The target was a peptidyl-prolyl cis-trans isomerase from Pseudomonadota, an enzyme that interconverts the cis and trans forms of peptide bonds preceding proline. Its binding site combined aromatic residues from strands and helices with loops bearing glycine, proline, aliphatic and charged residues.

Target sequence: MKLLSTAILGLTLTLALTACNKEKTPPAADTPAAASTPAAAPTAEVPTSAPAAAPVAATELQKIDTVVGTGKEAVAGATAVVHYTGWLFVPAAPDRHGDKFDSSVGREPFSFPLGGGQVIKGWDEGVQGMKVGGKRTLIVPASYGYGERGVGPIPPNSNLIFDVELLDVK

The binder was an antibody Fv with the starting sequences: VH: QITLKESGPTLVKPTQTLTLTCTFSGFSRNAPLTEDSWIRQPPGKALEWLASIYSEGNKSNNPSLKSRLTVTKDTSKNQVVLTMTNMDPVDTATYYCARIDYTFGPDGLSEVWGQGTLVTVSS VL: DIQMTQSPSSLSTSVGDRVTITCRASQGISDGLAWYQQKPGKAPKLLIYAASNLQSGVASRFSGSGSGTDFTFTISSLQPEDVATYFCQQTYSYPWTFGQGTKLEIK

Co-folded model of the target and the binder:
């Protein structure tokens, strides 16, 4: 009688509920069923203990504006001031968010010289063209991120997904 | 620049629990991805990684020791704490904390170590 | 765990000589290797990361090469201040593991 019956029953479906992030908007950023479809044939039958989903199809930097800003434009040579959240890119996960590895939300904003090589290539290229007040999702292939070696909690050859809000340009 | 300093007991008896504190001081960049690690070095021997805690609070422990290790982080105090249970004379080592900042591009990182603290485990 | 085997365990040579230290991983680690210098009573100092990238502020006489399982650290012209223990670390996967070190002395 304990919790056993509830635990057994409740957890069978938790697979879908584990992503209880405050999804920002409804995930369907847009009608297409996510890009995971086009490269849907991962021959791997599932990796046991695979730390991150095998990266699939993310070969180019993708920039998806969820809010188009109305303020100053971020151009190379300027200092961009942002809030961000970063996850491993997992095409099958809700909003394609795998494990979160960092966020500035709840801390001070992050400032960096845009195009200066002080951040991963996906940021140096992906934040350009944003306008203050804008929000952009970046899907960053490993080659635009941390590459084959990975870093810390980011495994080798990981594709990444970021939500970036441009707060200021200086 | 940031500096790290380890503090805690320098002598413990076998079976006791060791608690070490790493205190960060100085300017710390609000960097996107950081890792705070504990590493030890027995006298005359190789370094051994013990545990890490990341900016989001996720943790990694050395599997050979993981039942004995707890790492926690208190950002309001700028501290990372290592707890290691059931100490044994073979655990005698200099214990270091280190911070790794991964927010630079793939060709750069920042890595800062504390000066280390010798912990002797003796009956 | 990925074992790191370093060679030689000690080395004694003269100022101005070229020094070569090798590190072998028990499995492929791509370029996930760092080299450290440690002087007695001091914390390790990172010299080289990602097998071949010189850390900022490190003298250009230090270099690294290799990929996969076999890695080499070189001091092109040994200086008196280079007396230390040198060791590698694989940075490819947890747990991080270190070579046992090479003690470098001047004759």
């Amino acid at each position: 009688m304990k919790l056993l019956s509830t635990a057994i029953l409740g957890l069978t479906l938790t697979l879908a509920l584990t992503a209880c992030n405050k999804e920002k908007t409804p995930p369907a950023a847009d009608t297409p069923a996510a890009a995971s479809t086009p490269a849907a044939a991962p021959t791997a039958e599932v990796p046991t203990s695979a730390p991150a989903a095998a990266p699939v199809a993310a070969t180019e930097l993708q920039k998806i504006d969820t809010v188009v800003g109305t303020g100053k434009e971020a151009v190379a040579g300027a200092t961009a001031v942002v809030h961000y959240t970063g996850w491993l890119f997992v095409p099958a996960a809700p909003d394609r968010h795998g494990d979160k590895f960092d966020s500035s939300v709840g801390r001070e904003p992050f400032s960096f010289p845009l195009g200066g090589g002080q951040v991963i290539k996906g940021w140096d290229e992906g934040v350009q063209g944003m306008k203050v007040g804008g929000k952009r999702t970046l899907i960053v292939p490993a080659s635009y991120g941390y590459g084959e070696r990975g870093v810390g909690p980011i495994p080798p050859n990981s594709n990444l997904i970021f939500d970036v809000e441009l707060l200021d340009v200086k | 620049q940031i500096t790290l300093k380890e503090s805690g007991p320098t002598l413990v008896k076998p079976t006791q629990t060791l608690t070490l504190t790493c205190t960060f001081s100085g300017f710390s960049r609000n960097a996107p991805l950081t890792e705070d690690s504990w590493i030890r070095q027995p006298p005359g021997k190789a370094l051994e990684w013990l545990a890490s805690i990341y900016s989001e609070g996720n943790k990694s422990n050395n599997p050979s020791l993981k039942s004995r290790l707890t790492v926690t982080k208190d950002t309001s105090k700028n501290q990372v704490v290592l707890t290691m249970t059931n100490m044994d004379p073979v655990d005698t080592a200099t214990y270091y904390c280190a911070r790794i900042d991964y927010t630079f591009g793939p060709d750069g990182l920042s890595e800062v170590w504390g000066q280390g603290t010798l912990v002797t485990v003796s009956s | 765990d990925i074992q790191m085997t370093q060679s030689p365990s000690s080395l004694s040579t003269s100022v101005g000589d070229r020094v070569t230290i090798t590190c072998r991983a028990s499995q492929g680690i791509s370029d996930g290797l760092a080299w450290y210098q440690q002087k007695p009573g001091k914390a390790p100092k990172l010299l080289i990361y990602a097998a071949s990238n010189l850390q900022s502020g490190v003298a250009s006489r230090f270099s690294g090469s290799g990929s996969g399982t076999d890695f080499t650290f070189t001091i092109s012209s040994l200086q008196p201040e280079d007396v230390a223990t040198y060791f590698c670390q694989q940075t490819y996967s947890y747990p991080w593991t270190f070579g046992q070190g090479t003690k470098l002395e001047i004759k």

All structures and binding outcomes here came from computation, not experiment. Binder residues are marked HC (heavy chain) or LC (light chain), and unmarked residues belong to the target. Numbering is sequential along each chain rather than by an antibody scheme.

In the starting model, HC P32 in CDR-H1 rested against Y84 and F110, while HC L33 touched P153 and hydrogen-bonded through its backbone to D102. CDR-H2 met D102, S103, G152 and P153. CDR-H3 made backbone hydrogen bonds to Y146 and R149, and the light chain touched the stretch from E148 to P156.

HC Y54W left predicted affinity about the same as that of the starting design. Either side chain at this CDR-H2 position lay against G152 and P153, so the larger ring found no new partner. Tyrosine was retained.

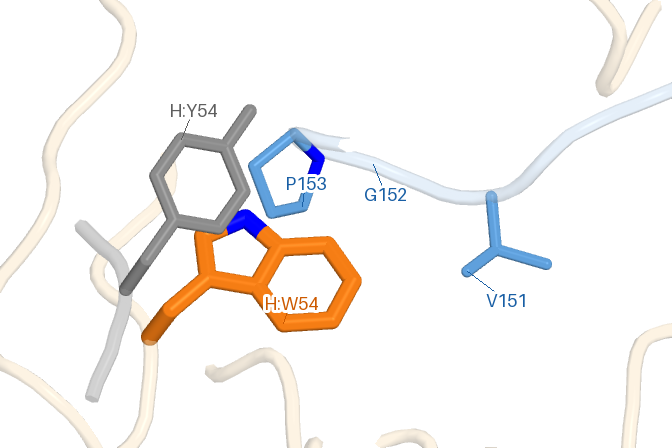
HC Y54W is shown with the old side chain in gray, the new one in orange, and target residues V151, G152 and P153 in blue. The close-ups each come from a single predicted structure, whose polar contacts are dashed; only those that persist from model to model count as bonds in the text.

HC N58Q was computed to be favorable and became the running best. The CDR-H2 asparagine had only grazed K100, whereas glutamine, one methylene longer, packed against P153. The pose shifted, giving HC T103 contact with V119 and a backbone-to-backbone hydrogen bond with I120, while LC Y92 left P156. The benefit may have come partly from this repositioning of CDR-H3.

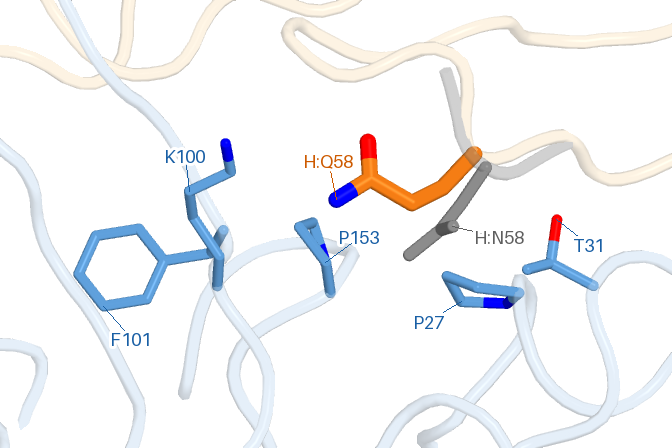
HC N58Q is shown near K100, F101 and P153, with the old binder laid onto the new pose.

HC P32G was computed to be neutral and was not kept. Proline had packed against Y84 and F110, but glycine only brushed Y84, D102 and R107. Contacts elsewhere with E108, Y146 and V119 also lapsed, so the contacts did not explain the tolerance.

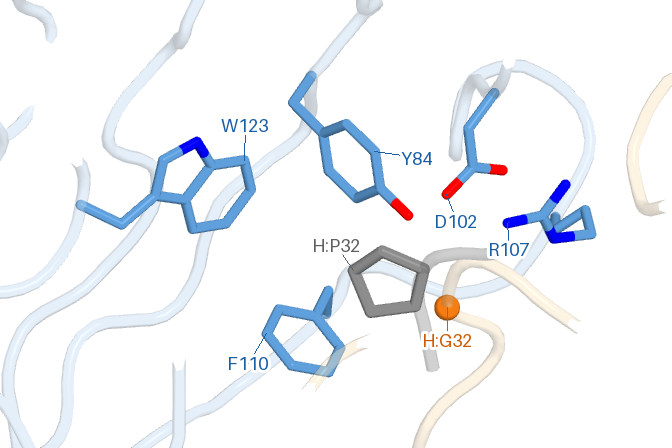
HC P32G is shown with Y84, D102, R107, F110 and W123.

Predicted affinity decreased with HC L33I. In the running best, leucine lay against Y146, V151 and P153 and made a backbone hydrogen bond to D102. Isoleucine lost these interactions and leaned on F101 and D102 instead. Both are hydrophobic, so branching closer to the backbone probably spoiled the fit.

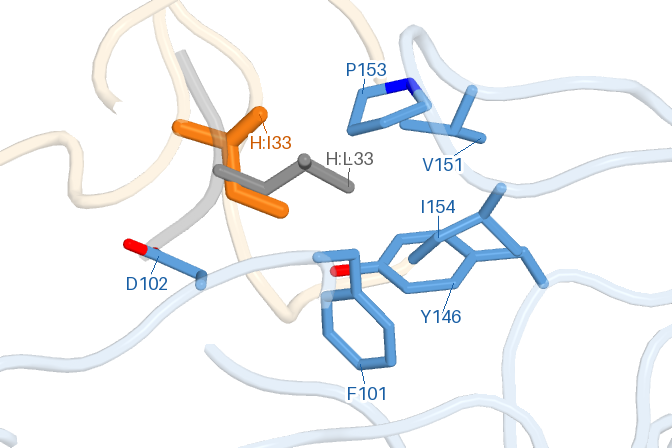
HC L33I is shown among F101, D102, Y146, V151 and P153.

HC P106W, in CDR-H3, was computed to be unfavorable. Proline had touched Y146 and R149. Tryptophan kept Y146 and hydrogen-bonded to the backbone of G145, but lost R149, and the binder adopted a different pose. The bulky indole may not have fitted the previous arrangement.

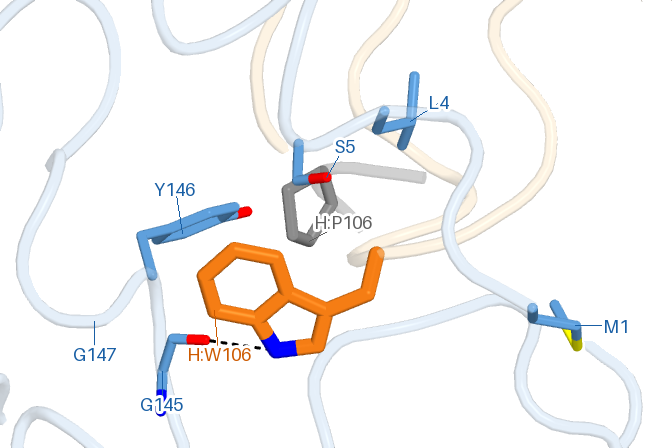
HC P106W is shown near G145, Y146 and G147, with the old binder laid onto the new pose.

With HC F104Q, predicted affinity increased, and this substitution joined HC N58Q in the running best. The CDR-H3 phenylalanine had simply rested against Q118. Glutamine preserved that packing and added a hydrogen bond to the same residue, suggesting that this polar spot was better matched by an amide than by an aromatic ring.

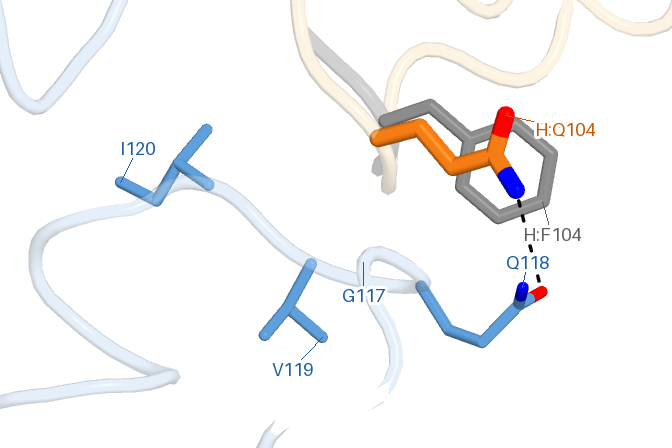
HC F104Q is shown beside G117, Q118, V119 and I120.

HC A31T made no appreciable difference to predicted affinity and was set aside. Alanine had been at the edge of contact with Y84 and F110, and threonine packed against F110. HC S55 also gained contact with D102, and HC Q58 a hydrogen bond to the K100 backbone, yet the additions brought no computed advantage.

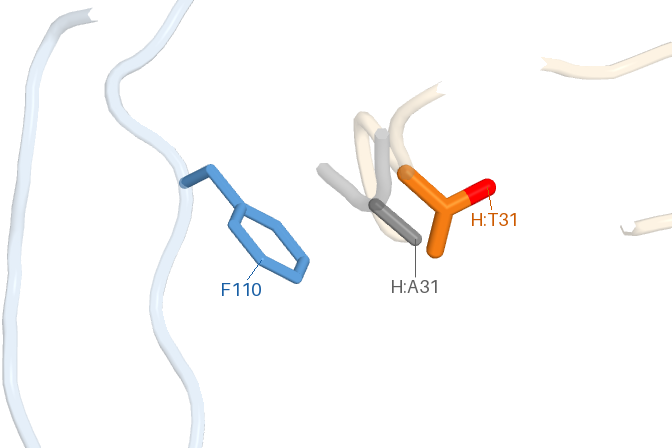
HC A31T is shown next to F110.

The HC L33M candidate was computed to be unfavorable. Methionine kept the backbone bond to D102 and the contact with Y146, but exchanged V151 and P153 for packing against F101, D102 and I154. HC Q58 also lost a hydrogen bond to the F101 backbone, and HC T103 left V119. The flexible, unbranched chain apparently could not reproduce the fit of leucine.

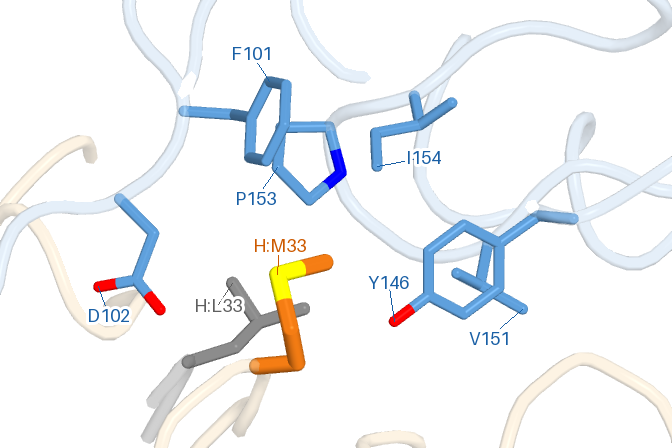
HC L33M is shown among F101, D102, Y146, V151, P153 and I154.

HC K59M decreased predicted affinity. The CDR-H2 lysine had only skimmed A28, and methionine had no consistent target contact, so any effect was probably indirect. In the shifted pose, new packing against K100, D102 and G152 came with loss of the HC L33 contact with V151 and the HC Q58 bond to F101.

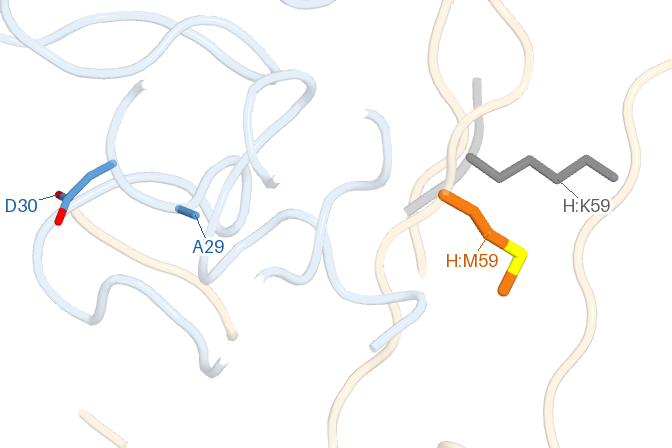
HC K59M is shown with A29 and D30.

LC S93M, in CDR-L3, was computed to be neutral, and serine was retained. Serine had made marginal contact with K24, and methionine found no steady partner, consistent with a peripheral position.

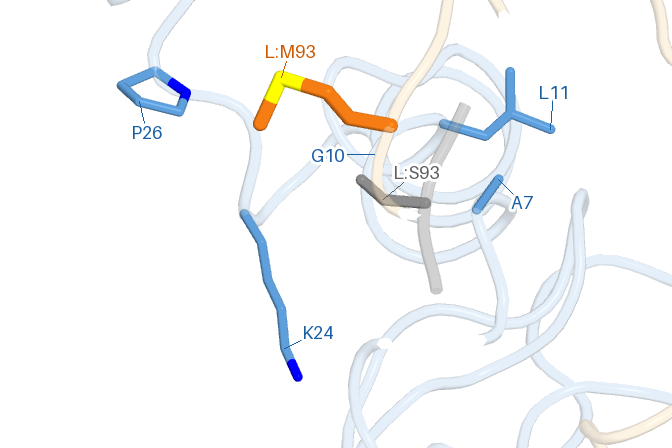
LC S93M is shown with A7, G10, L11, K24 and P26.

Predicted affinity was essentially unchanged by HC T103V, which was not adopted. Valine, similar in shape to threonine, kept the F110 contact and the backbone bond with I120, suggesting that the hydroxyl was dispensable. Packing against V119 was lost without evident cost, as were the HC N30 hydrogen bonds to R107 and E108 and the HC L33 contact with V151.

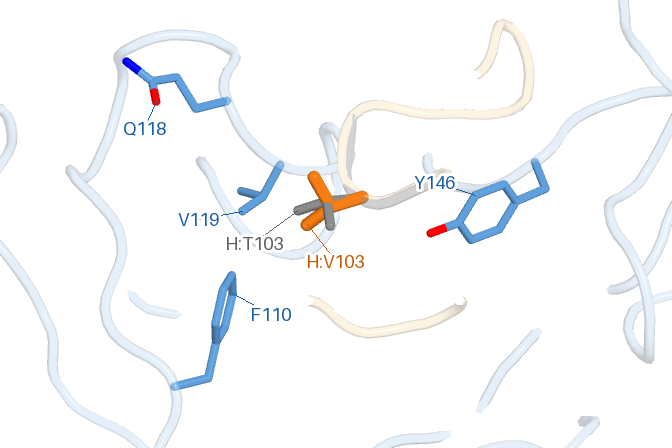
HC T103V is shown with F110, Q118, V119 and Y146.

HC L33N was computed to be strongly unfavorable. Asparagine kept the backbone bond to D102 and both touched and hydrogen-bonded to Y146, but lost V151 and P153. The salt bridge from HC E56 to K100 and the HC Q58 bond to F101 also disappeared. An amide is costly to remove from water and probably suited this largely nonpolar patch poorly.

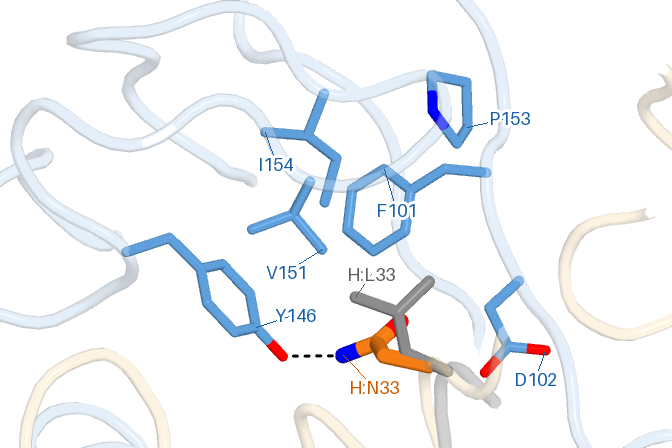
HC L33N is shown among F101, D102, Y146, V151 and P153.

Predicted affinity decreased sharply with HC Y102V. Valine still touched V151, but the backbone hydrogen bond to Y146 was gone. A smaller, beta-branched side chain may have altered how the CDR-H3 backbone met the target.

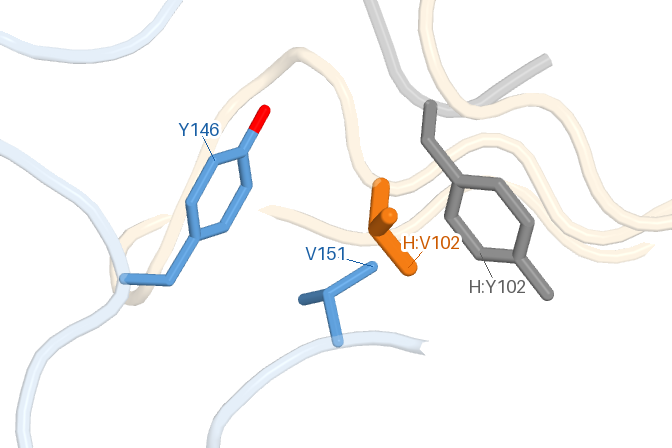
HC Y102V is shown beside Y146 and V151.

HC G105A was computed to be highly unfavorable. The CDR-H3 glycine had made only light contact with I120 and Y146, and the alanine candidate could not be placed reliably, leaving no new contacts to interpret. The loop may need the minimal size or backbone freedom of glycine.

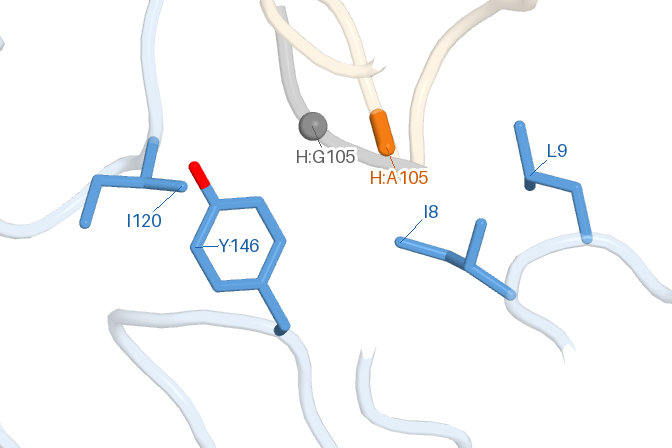
HC G105A is shown with I8, L9, I120 and Y146.

With HC E56H, predicted affinity decreased. Glutamate had formed a salt bridge with K100 and a hydrogen bond to the S103 backbone, despite lying near the negatively charged D102. Histidine touched D102 and S103 but made neither bond, and contacts elsewhere rearranged. These losses apparently outweighed any relief of charge repulsion.

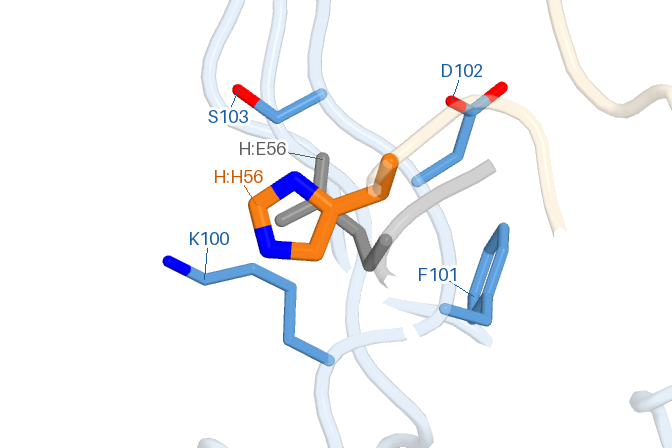
HC E56H is shown alongside K100, F101, D102 and S103.

The charge reversal HC D107R was computed to be unfavorable. The CDR-H3 aspartate had formed a salt bridge with R149, whereas arginine only grazed K121. Losing the ion pair and bringing positive charge toward basic residues probably accounted for the result.

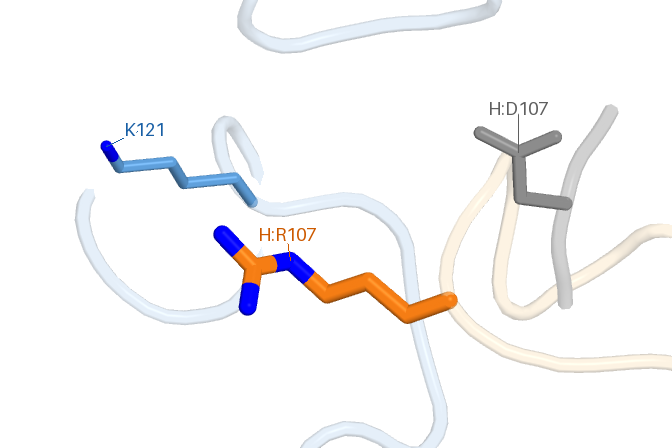
HC D107R is shown near K121, with the old binder laid onto the new pose.

HC Q104I produced a large decrease in predicted affinity. Glutamine had packed against Q118 and hydrogen-bonded to it, while isoleucine scarcely reached G117 or Q118. Contacts elsewhere with F101, V119 and Y146 also lapsed. Together with the earlier comparison against phenylalanine, this suggested a preference for a hydrogen-bonding side chain here.

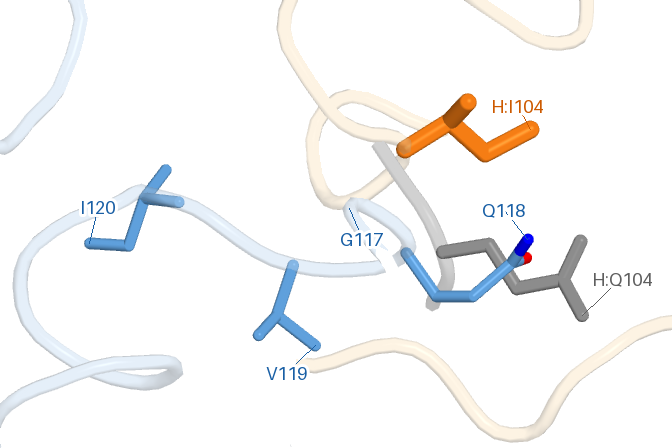
HC Q104I is shown beside G117, Q118, V119 and I120.

The best design overall was HC N58Q/F104Q. Its predicted affinity was greatly increased over the start, and its interface was modelled with moderate confidence.

Final sequences: VH: QITLKESGPTLVKPTQTLTLTCTFSGFSRNAPLTEDSWIRQPPGKALEWLASIYSEGQKSNNPSLKSRLTVTKDTSKNQVVLTMTNMDPVDTATYYCARIDYTQGPDGLSEVWGQGTLVTVSS VL: DIQMTQSPSSLSTSVGDRVTITCRASQGISDGLAWYQQKPGKAPKLLIYAASNLQSGVASRFSGSGSGTDFTFTISSLQPEDVATYFCQQTYSYPWTFGQGTKLEIK

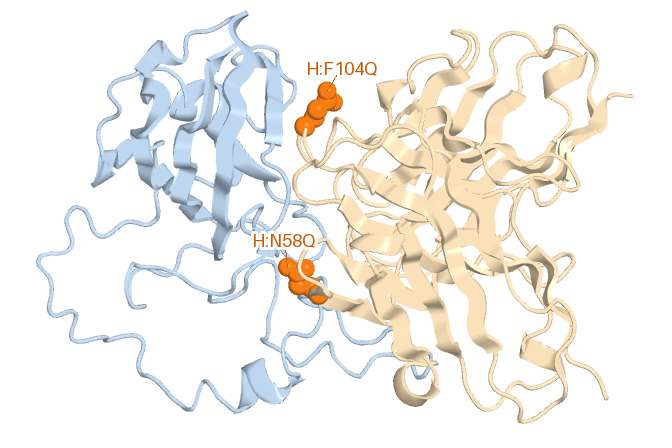
The final complex is shown with the target in pale blue, the binder in pale orange, and the HC N58Q/F104Q side chains as orange spheres.

Taken together, the predictions favored an interface carried mainly by the heavy chain. The patch formed by Y146, V151 and P153 was best served by HC L33, with HC Y102 beside it bonding through its backbone to Y146. Around this patch, the predictions favored glutamines able to hydrogen-bond: HC Q104 to Q118, and HC Q58, in the final model, to the F101 backbone. They also favored acidic side chains facing basic ones, with HC E56 at K100 and HC D107 at R149.

The substitutions tried at HC A31, HC P32, HC Y54, HC T103 and LC S93 were tolerated without predicted gain. The predictions argued against reshaping HC L33 or making it polar, putting valine in place of HC Y102, enlarging HC G105 or HC P106, and replacing HC Q104 with a hydrophobic residue. They likewise favored keeping the charged side chains of HC E56, HC D107 and, for less evident reasons, HC K59.